Interviewer: A lone tryptophan sits on a strand beside the helices of this site, on a type II toxin-antitoxin system RelE/ParE family toxin from Parabacteroides. The target sequence is: MTCEWKKTAMAELTKATKYCAKTFGKRVAEKFLDSVDHQILLLAGNPLMGIHVPELDTSRRQYRTLLVHKLFKLVYYVDEKKSVLYIVSLWDVRRAPSTLISRIRKKKT

The binder is a nanobody, starting as: QLQLVESGGGLVQAGGSMRLSCAASRYFRTFEMGWHRQAPGKQRELVAKILQINTDYADSVKGRFTISRDNTKNTVYLQMNSLKVEDTAVYYCAADSIALDQTYWGQGTQVTVSS

Here is the predicted structure of the unmutated complex.
Amino acid sequence: MTCEWKKTAMAELTKATKYCAKTFGKRVAEKFLDSVDHQILLLAGNPLMGIHVPELDTSRRQYRTLLVHKLFKLVYYVDEKKSVLYIVSLWDVRRAPSTLISRIRKKKT
Amino acid sequence: QLQLVESGGGLVQAGGSMRLSCAASRYFRTFEMGWHRQAPGKQRELVAKILQINTDYADSVKGRFTISRDNTKNTVYLQMNSLKVEDTAVYYCAADSIALDQTYWGQGTQVTVSS
């Protein structure tokens, strides 16, 4: 199954990676990117491996989360007709869950 | 470190077709991949780039060249059709990490178009 990043999720990945590079150095940021990329590979082979989070669901989408770093999780859904997995957020796990719910429901994902 | 290895170059007659491949040592789903070329005595120029499904092309190759990627093989392709003598150059694969402000380059592969 193909994994694709929504524009906002790609921006979140870029921002987190740049912060990591500035704060902890390029090597740590590269390791972070490697970890995310490895989890996406596993996810492409097993799209249902993430935890279903019913609180995020909309009328058209069931959302799942997958922890990809101790402080970050991917938020995604599967489009079975297209055989594509859409990553809608790279989410900092320290942020309030209500903020994530609001973002998902405001966006036509 | 990310390493890029180009292949598929060689000699081809004008009007012919050729496909270049760029194999990568790591996954590229988060990088912008591209092909650049450098003709003798000229500066390296962008030919095509791809970020996920979004592609962009130099005006000189639009309609003739197609960039594509196979994320399961960590490979980017450049399909070159209707080749012209002016397409003769060394073609370089590039992977651009905006987050790290770094571009990774392959060693290049020669494409020679004879009339």
């Amino acid at each position: 199954m193909t994994c694709e990043w929504k524009k906002t999720a790609m921006a979140e990945l870029t921002k987190a990676t740049k912060y990591c590079a500035k704060t902890f150095g390029k090597r740590v940021a590269e390791k972070f990117l490697d970890s995310v990329d490895h989890q996406i590979l596993l996810l492409a082979g097993n799209p249902l491996m993430g935890i279903h989070v019913p609180e995020l669901d909309t009328s058209r989408r069931q959302y799942r989360t997958l922890l990809v770093h101790k402080l970050f999780k991917l938020v995604y859904y599967v489009d079975e007709k297209k055989s594509v997995l859409y990553i809608v957020s790279l989410w900092d796990v320290r942020r309030a869950p209500s903020t994530l719910i609001s973002r998902i429901r405001k966006k036509k994902t | 470190q990310l390493q890029l290895v180009e292949s598929g170059g060689g000699l081809v007659q004008a009007g012919g077709s050729m496909r270049l491949s760029c194999a990568a040592s790591r996954y590229f789903r988060t990088f912008e991949m591209g092909w650049h070329r450098q003709a003798p005595g000229k500066q390296r120029e962008l030919v095509a780039k791809i970020l996920q499904i979004n592609t962009d092309y130099a005006d000189s190759v639009k309609g003739r060249f197609t960039i594509s990627r196979d994320n399961t093989k960590n490979t980017v392709y450049l399909q070159m059709n209707s080749l012209k003598v002016e397409d003769t150059a060394v073609y370089y694969c590039a992977a651009d990490s905006i987050a790290l402000d770094q571009t990774y380059w392959g060693q290049g592969t020669q494409v020679t178009v004879s009339s």

How should I read the variants?

Designer: Every structure and every effect on binding here is computed, not measured. Each variant makes substitutions in the binder and is compared with the running best. Numbering is sequential along each chain, rather than by an antibody scheme.

Interviewer: In the binder's CDR1, Arg29 forms a salt bridge with target Asp37 and touches Ile40. In CDR3, Leu100 lies against target Thr17 and Leu33. What's the binding outcome of p.Arg29His/p.Leu100Tyr?

Designer: A predicted reduction, so the starting design stays. The model cannot place this variant on the target with confidence, which leaves no contacts to interpret, and neither substitution can be singled out.

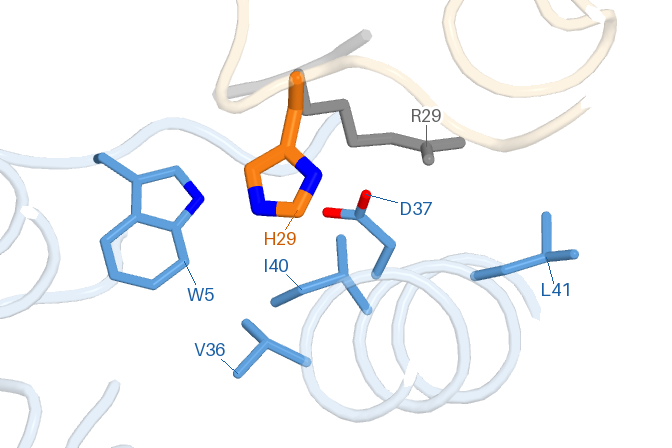
The p.Arg29His substitution, with the old side chain in gray, the new in orange, and target Trp5, Val36, Asp37, Ile40 and Leu41 in blue. The close-ups each come from a single predicted structure, whose polar contacts are dashed; the description keeps to bonds found in a majority of the models.

Interviewer: Leu51 in CDR2 has no stable contact with the target, while Gln102 in CDR3 hydrogen-bonds to target Lys26. Characterise the binding outcome of p.Leu51Phe/p.Gln102Ala.

Designer: Improved binding is predicted, and both substitutions carry forward. Phe51 reaches target Met10, while Ala102 only grazes Lys26. Aromatic rings pack well against methionine, and an exposed hydrogen bond to a flexible lysine may be cheap to lose, but this pair cannot separate the two effects.

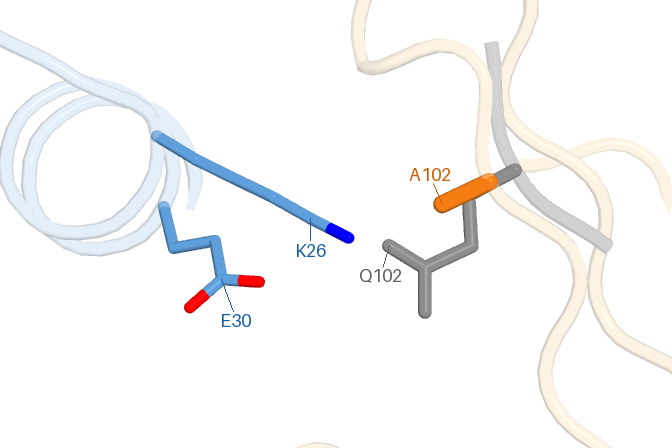
The p.Gln102Ala substitution beside target Lys26 and Glu30.

Interviewer: Thr30 in CDR1 rests on target Leu13. True or false: compared with the running best, p.Thr30Leu changes binding very little.

Designer: False; predicted binding deteriorates, and threonine stays. Leucine touches target Trp5, Leu13, Leu33, Val36 and Asp37, but binder Arg29 loses target Ile40 and binder Ala99 loses target Thr14. The larger side chain probably makes room for itself at its neighbours' expense.

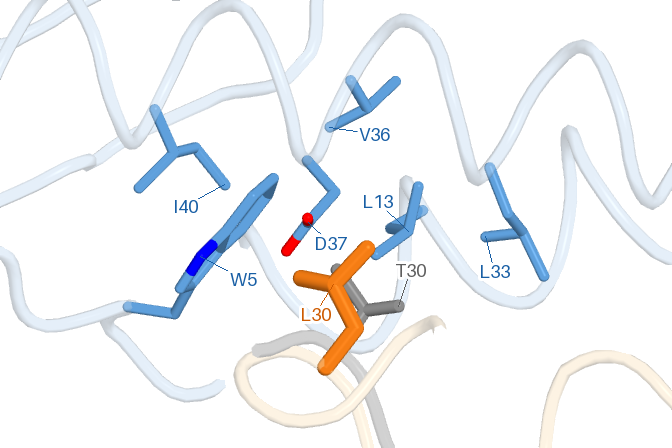
The p.Thr30Leu substitution among target Trp5, Leu13, Leu33, Val36, Asp37 and Ile40.

Interviewer: Binder Arg29 lies along target Asp37, Ile40 and Leu41, with a salt bridge and a backbone hydrogen bond to Asp37. Any binding penalty from p.Arg29Ile?

Designer: None; it's a large predicted bonus, and this becomes the running best. Isoleucine gives up the salt bridge but keeps the packing and backbone bond. Binder Tyr27 shifts from target Glu30 and Leu33 to Asp37 and Asp37's neighbour His38, gaining a backbone hydrogen bond to Asp34, while binder Arg26 loses its salt bridge to Asp34. A compact hydrophobic side chain probably suits the Ile40 and Leu41 patch and lets the loop settle.

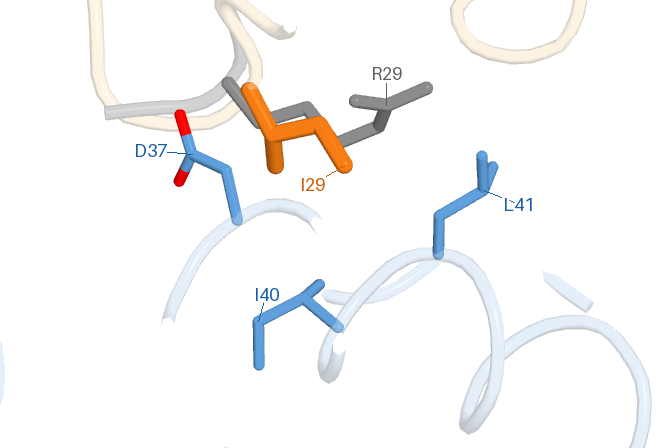
The p.Arg29Ile substitution beside target Asp37, Ile40 and Leu41.

Interviewer: Gln52 in CDR2 meets the target's strand at Glu4 and Trp5, hydrogen-bonding to the Trp5 backbone. What's the binding outcome of p.Gln52Gly?

Designer: A computed reduction, so glutamine stays. Glycine merely brushes target Thr2, Cys3 and Glu4. Binder Ile53 gains a backbone hydrogen bond to Glu4, which apparently cannot replace glutamine's hold on the strand.

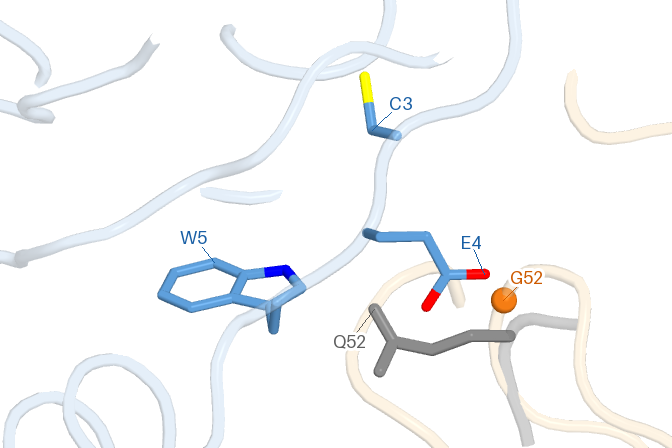
The p.Gln52Gly substitution beside target Cys3, Glu4 and Trp5.

Interviewer: Tyr27 in CDR1 covers target Asp37, His38 and Leu41 and has that backbone bond to Asp34. Characterise the binding outcome of p.Tyr27Asn.

Designer: Impaired binding, as modelled. Asparagine retains only the Asp37 contact. Binder Ile29 also loses its backbone bond to Asp37, and binder Thr30 loses contact with target Met10. A small polar amide may be a poor match for this partly hydrophobic stretch of helix.

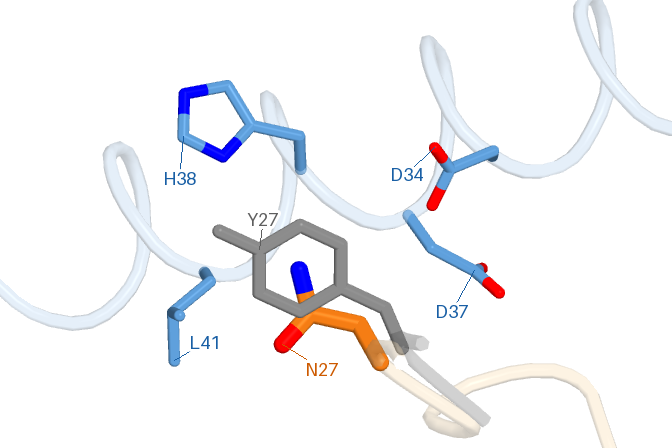
The p.Tyr27Asn substitution beside target Asp34, Asp37, His38 and Leu41.

Interviewer: Take the same tyrosine, with the same contacts. True or false: compared with the running best, p.Tyr27Val changes binding very little.

Designer: True, by prediction, and the running best keeps tyrosine. Valine also touches only target Asp37. Binder Ile29 loses its bond and packing with Asp37, and Thr30 loses target Met10, but binder Arg26 regains its salt bridge to target Asp34. That bridge, or valine's hydrophobicity, may explain why it fares better than asparagine.

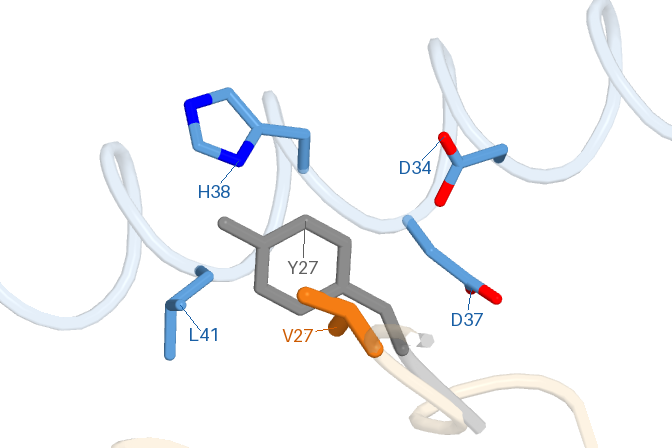
The p.Tyr27Val substitution beside target Asp34, Asp37, His38 and Leu41.

Interviewer: Binder Phe51 leans on target Met10. Any binding penalty from the reversal, p.Phe51Leu?

Designer: Yes, a predicted penalty, so phenylalanine stays. Leucine finds no lasting contact, and binder Arg26, Thr30 and Phe31 come away from target Asp34, Met10 and Leu33, respectively. This isolates position 51 from the earlier pair and suggests that the ring helps seat CDR1 as well.

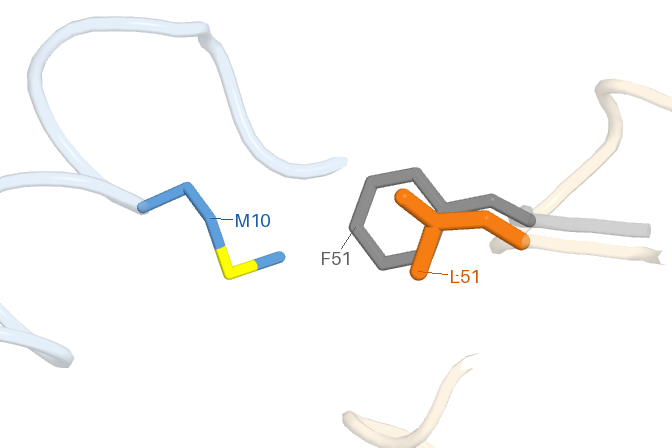
The p.Phe51Leu substitution beside target Met10.

Interviewer: Ala99 in CDR3 sits against a target helix at Thr14 and Thr17. What's the binding outcome of p.Ala99Leu?

Designer: A large predicted reduction. Leucine adds target Met10, Leu13 and Leu33 to those contacts, but binder Thr30 and Phe31 lose Met10 and Leu33, respectively, and Tyr27 loses its backbone bond to target Asp34. It seems to compete for space that CDR1 already fills.

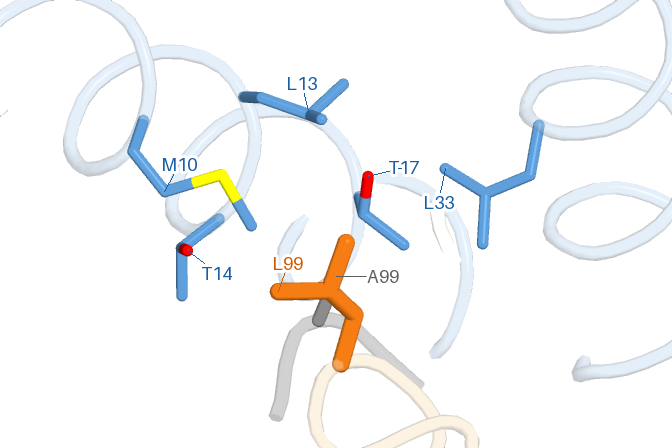
The p.Ala99Leu substitution among target Met10, Leu13, Thr14, Thr17 and Leu33.

Interviewer: Binder Ile29 touches target Asp37, Ile40 and Leu41, with a backbone bond to Asp37. Characterise the binding outcome of p.Ile29Tyr.

Designer: Impaired binding is expected. Tyrosine reaches target Cys3 and hydrogen-bonds to its backbone, still touching Asp37 and Ile40, but gives up Leu41 and the Asp37 bond. Binder Tyr27 loses its bond to target Asp34, and Thr30 and Ala99 lose target Met10 and Thr14. The ring is probably too long for this spot.

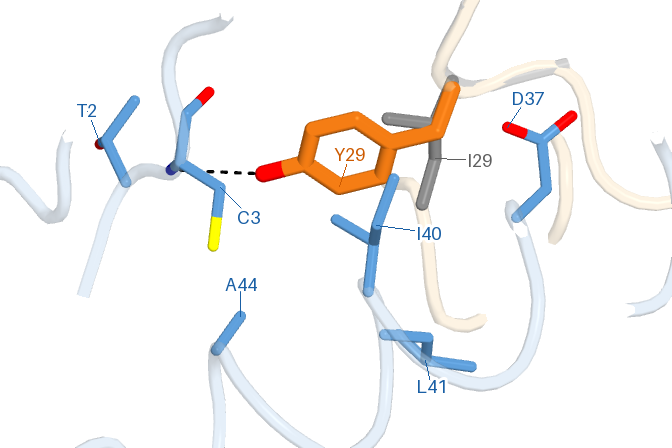
The p.Ile29Tyr substitution among target Thr2, Cys3, Asp37, Ile40, Leu41 and Ala44.

Interviewer: Met33 in CDR1 makes no consistent contact with the target. True or false: compared with the running best, p.Met33Val changes binding very little.

Designer: False; predicted binding improves, and Val33 joins the running best. Valine makes no consistent contact either, so the interface doesn't explain the gain. An effect on how the loop is supported is possible, but only a guess.

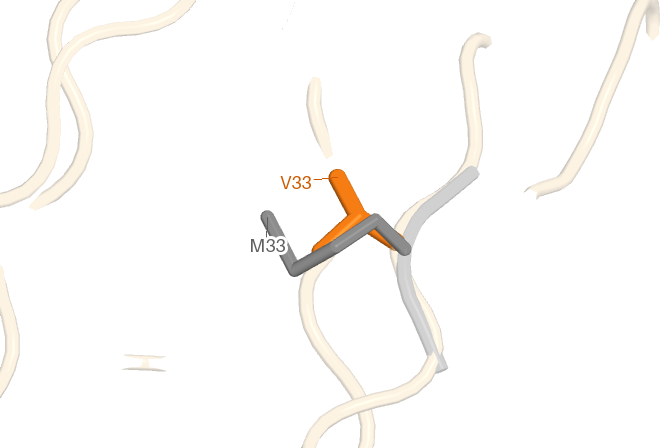
The p.Met33Val substitution, with no target residue near enough to draw.

Interviewer: Binder Gln52 still contacts target Glu4 and Trp5 and bonds to the Trp5 backbone. Any binding penalty from p.Gln52Asn?

Designer: Yes, a modelled penalty. Asparagine keeps the hydrogen bond and the Glu4 contact but no longer packs against Trp5, and binder Thr30 loses target Met10. Together with the glycine result, this suggests that glutamine's length matters, since the same amide on a shorter chain falls short.

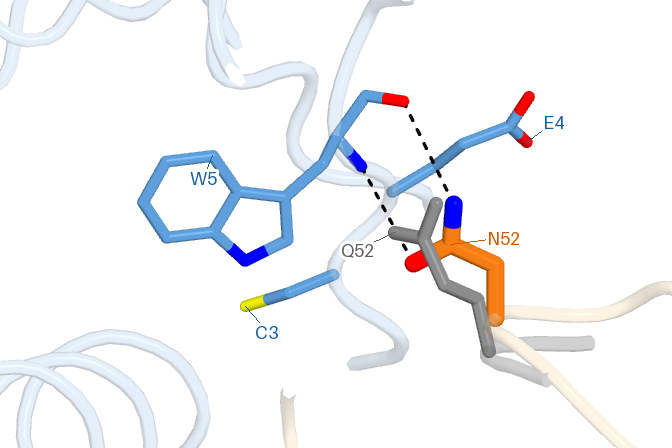
The p.Gln52Asn substitution beside target Cys3, Glu4 and Trp5.

Interviewer: Ile53 in CDR2 touches target Glu4, and binder Ala99 faces target Thr14 and Thr17. What's the binding outcome of p.Ile53His/p.Ala99Tyr?

Designer: A predicted reduction, so neither is kept. His53 still touches Glu4. Tyr99 spreads onto target Met10, Leu13 and Leu33, while binder Thr30 loses Met10 and Leu13. That resembles the apparent crowding by leucine at 99, though the pair alone cannot assign the cause.

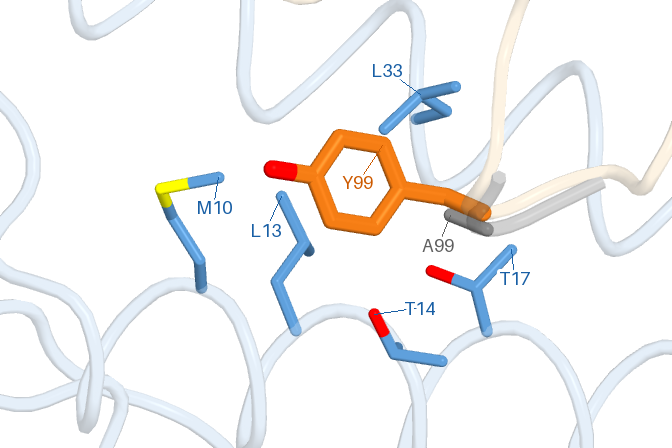
The p.Ala99Tyr substitution among target Met10, Leu13, Thr14, Thr17 and Leu33.

Interviewer: With Val33 now in the binder, Tyr27 still bonds to target Asp34 and covers Asp37, His38 and Leu41. Characterise the binding outcome of p.Tyr27Asn in this setting.

Designer: Impaired binding is again predicted. Asparagine keeps only Asp37, and this time no contacts are lost elsewhere. That points toward a local cost of replacing the ring with a small polar group.

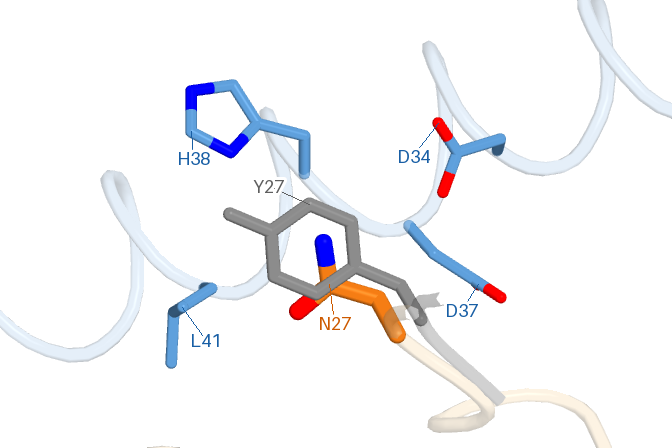
The p.Tyr27Asn substitution beside target Asp34, Asp37, His38 and Leu41.

Interviewer: Binder Thr30 now nestles among target Trp5, Met10, Leu13 and Asp37, hydrogen-bonding to Asp37 through both backbone and side chain. True or false: compared with the running best, p.Thr30Arg changes binding very little.

Designer: False; computed binding deteriorates sharply. Arginine touches target Leu33 and forms a salt bridge with Asp37, but leaves Trp5, Met10 and Leu13. Binder Arg26 gains a bridge to target Asp34, yet binder Tyr27 and Ile29 lose their backbone bonds, and Ile29 loses target Leu41. As with leucine, the space seems too small, and charge pairing doesn't compensate.

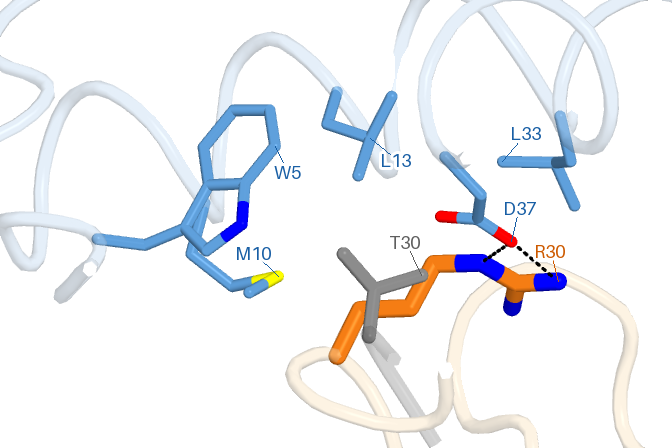
The p.Thr30Arg substitution among target Trp5, Met10, Leu13, Leu33 and Asp37.

Interviewer: Binder Ile29 remains against target Asp37, Ile40 and Leu41. Any binding penalty from p.Ile29Arg?

Designer: Yes, a large predicted penalty. Arginine restores the Asp37 salt bridge and keeps the backbone bond, but loses Ile40. Binder Tyr27 loses its bond to target Asp34, and Thr30 loses target Met10 and its side-chain bond to Asp37. Arginine may disturb the way the rest of the loop engages that aspartate.

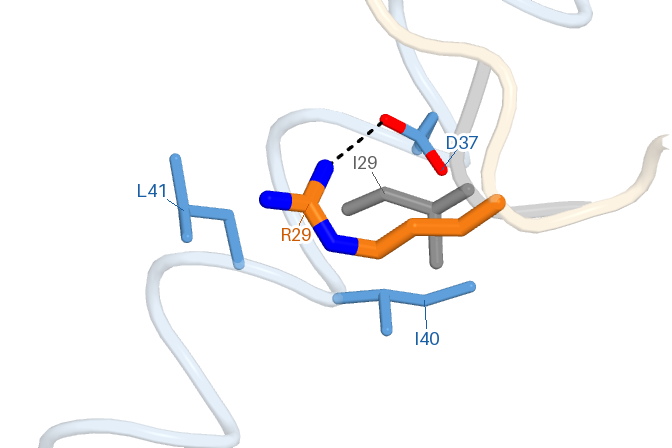
The p.Ile29Arg substitution beside target Asp37, Ile40 and Leu41.

Interviewer: Return to binder Ala99, against target Thr14 and Thr17. What's the binding outcome of p.Ala99Tyr alone?

Designer: A large computed reduction. Tyrosine again extends to target Met10, Leu13 and Leu33, and binder Thr30 again loses the first two, consistent with crowding. The milder loss in the pair hints that His53 softens the effect, though its contacts don't show how.

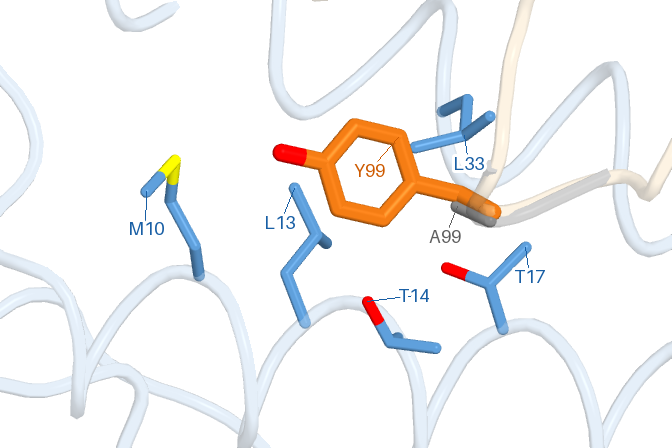
The p.Ala99Tyr substitution among target Met10, Leu13, Thr14, Thr17 and Leu33.

Interviewer: Tyr104 in CDR3 hydrogen-bonds to target Glu30. Characterise the binding outcome of p.Tyr104His.

Designer: Impaired binding, by prediction, so tyrosine stays. Histidine holds no stable contact with the target. It can donate a hydrogen bond, but is probably too short to reach the carboxylate as tyrosine's hydroxyl does.

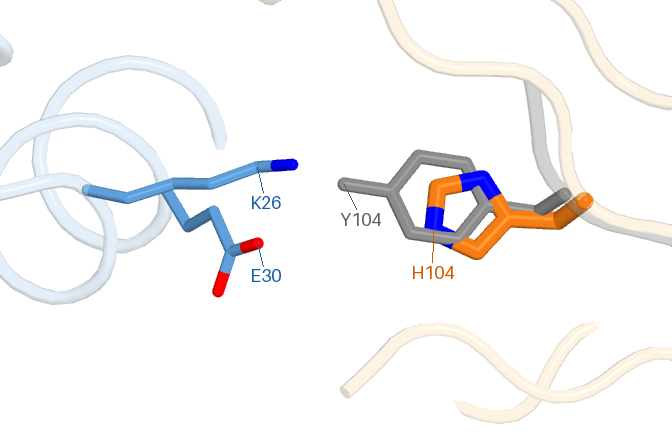
The p.Tyr104His substitution beside target Lys26 and Glu30.

Interviewer: Phe31 in CDR1 rests on target Leu33, which Ser97 in CDR3 just skims. True or false: compared with the running best, p.Phe31Val/p.Ser97Pro changes binding very little.

Designer: False; modelled binding deteriorates greatly. Val31 loses Leu33, while Pro97 still only skims it. Binder Thr30 loses packing with target Met10 and Asp37, and Gln52 with target Glu4. New contacts from binder Arg26, Phe28 and Ile98 to target Asp34, Asp37 and Met10, respectively, suggest that the loops rearrange. The missing ring, proline's rigid backbone or both could be responsible.

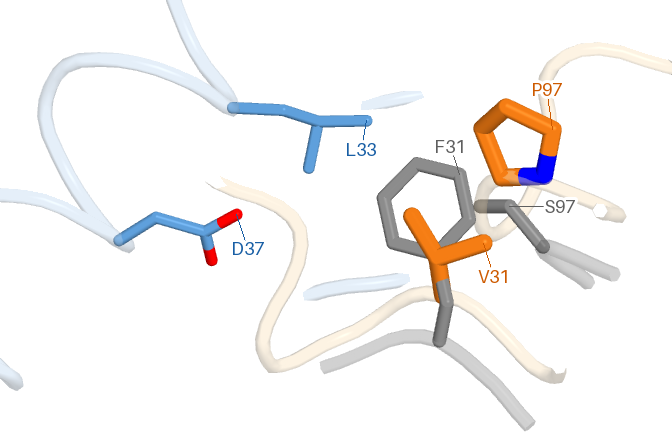
The p.Phe31Val/p.Ser97Pro substitutions beside target Leu33 and Asp37.

Interviewer: Which design comes out best overall?

Designer: The one carrying p.Arg29Ile/p.Met33Val/p.Leu51Phe/p.Gln102Ala. It is predicted to bind far better than the start, with a confidently modelled interface. Its sequence is: QLQLVESGGGLVQAGGSMRLSCAASRYFITFEVGWHRQAPGKQRELVAKIFQINTDYADSVKGRFTISRDNTKNTVYLQMNSLKVEDTAVYYCAADSIALDATYWGQGTQVTVSS

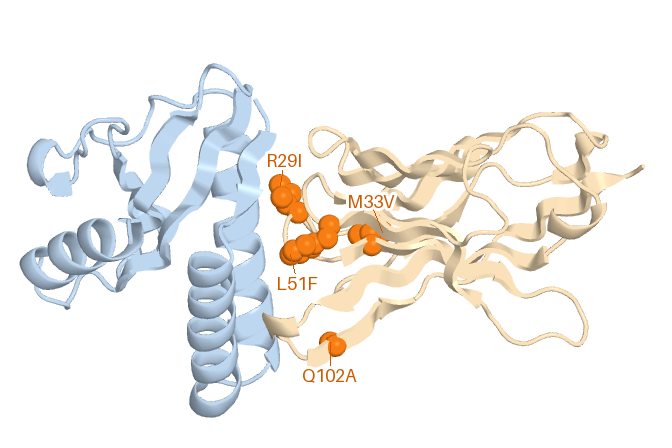
The whole final complex, with the target in pale blue, the binder in pale orange and side chains that differ from the start as orange spheres.

Interviewer: What does this target want from a binder?

Designer: The predictions favor a CDR1 fitted closely around target Asp37. That means compact, hydrophobic Ile29 against target Ile40 and Leu41, and small Thr30 bonding to Asp37 while tucked against target Trp5, Met10 and Leu13. Binder position 27 accepts tyrosine or valine better than asparagine, and valine is preferred to methionine at 33 for reasons the contacts don't reveal.

In CDR2, they favor aromatic Phe51 on target Met10 and the full reach of Gln52 to target Trp5. In CDR3, they favor small Ala99 against the helix and Tyr104 bonding to target Glu30. Binder Phe31 and Leu100 both cover target Leu33, though each is changed only as part of a pair.

They disfavor bulk at binder positions 30 and 99, arginine or tyrosine at 29, and shorter side chains at 52 and 104. On this surface, an extra contact or salt bridge is not expected to help when it displaces the packing and hydrogen bonds around it.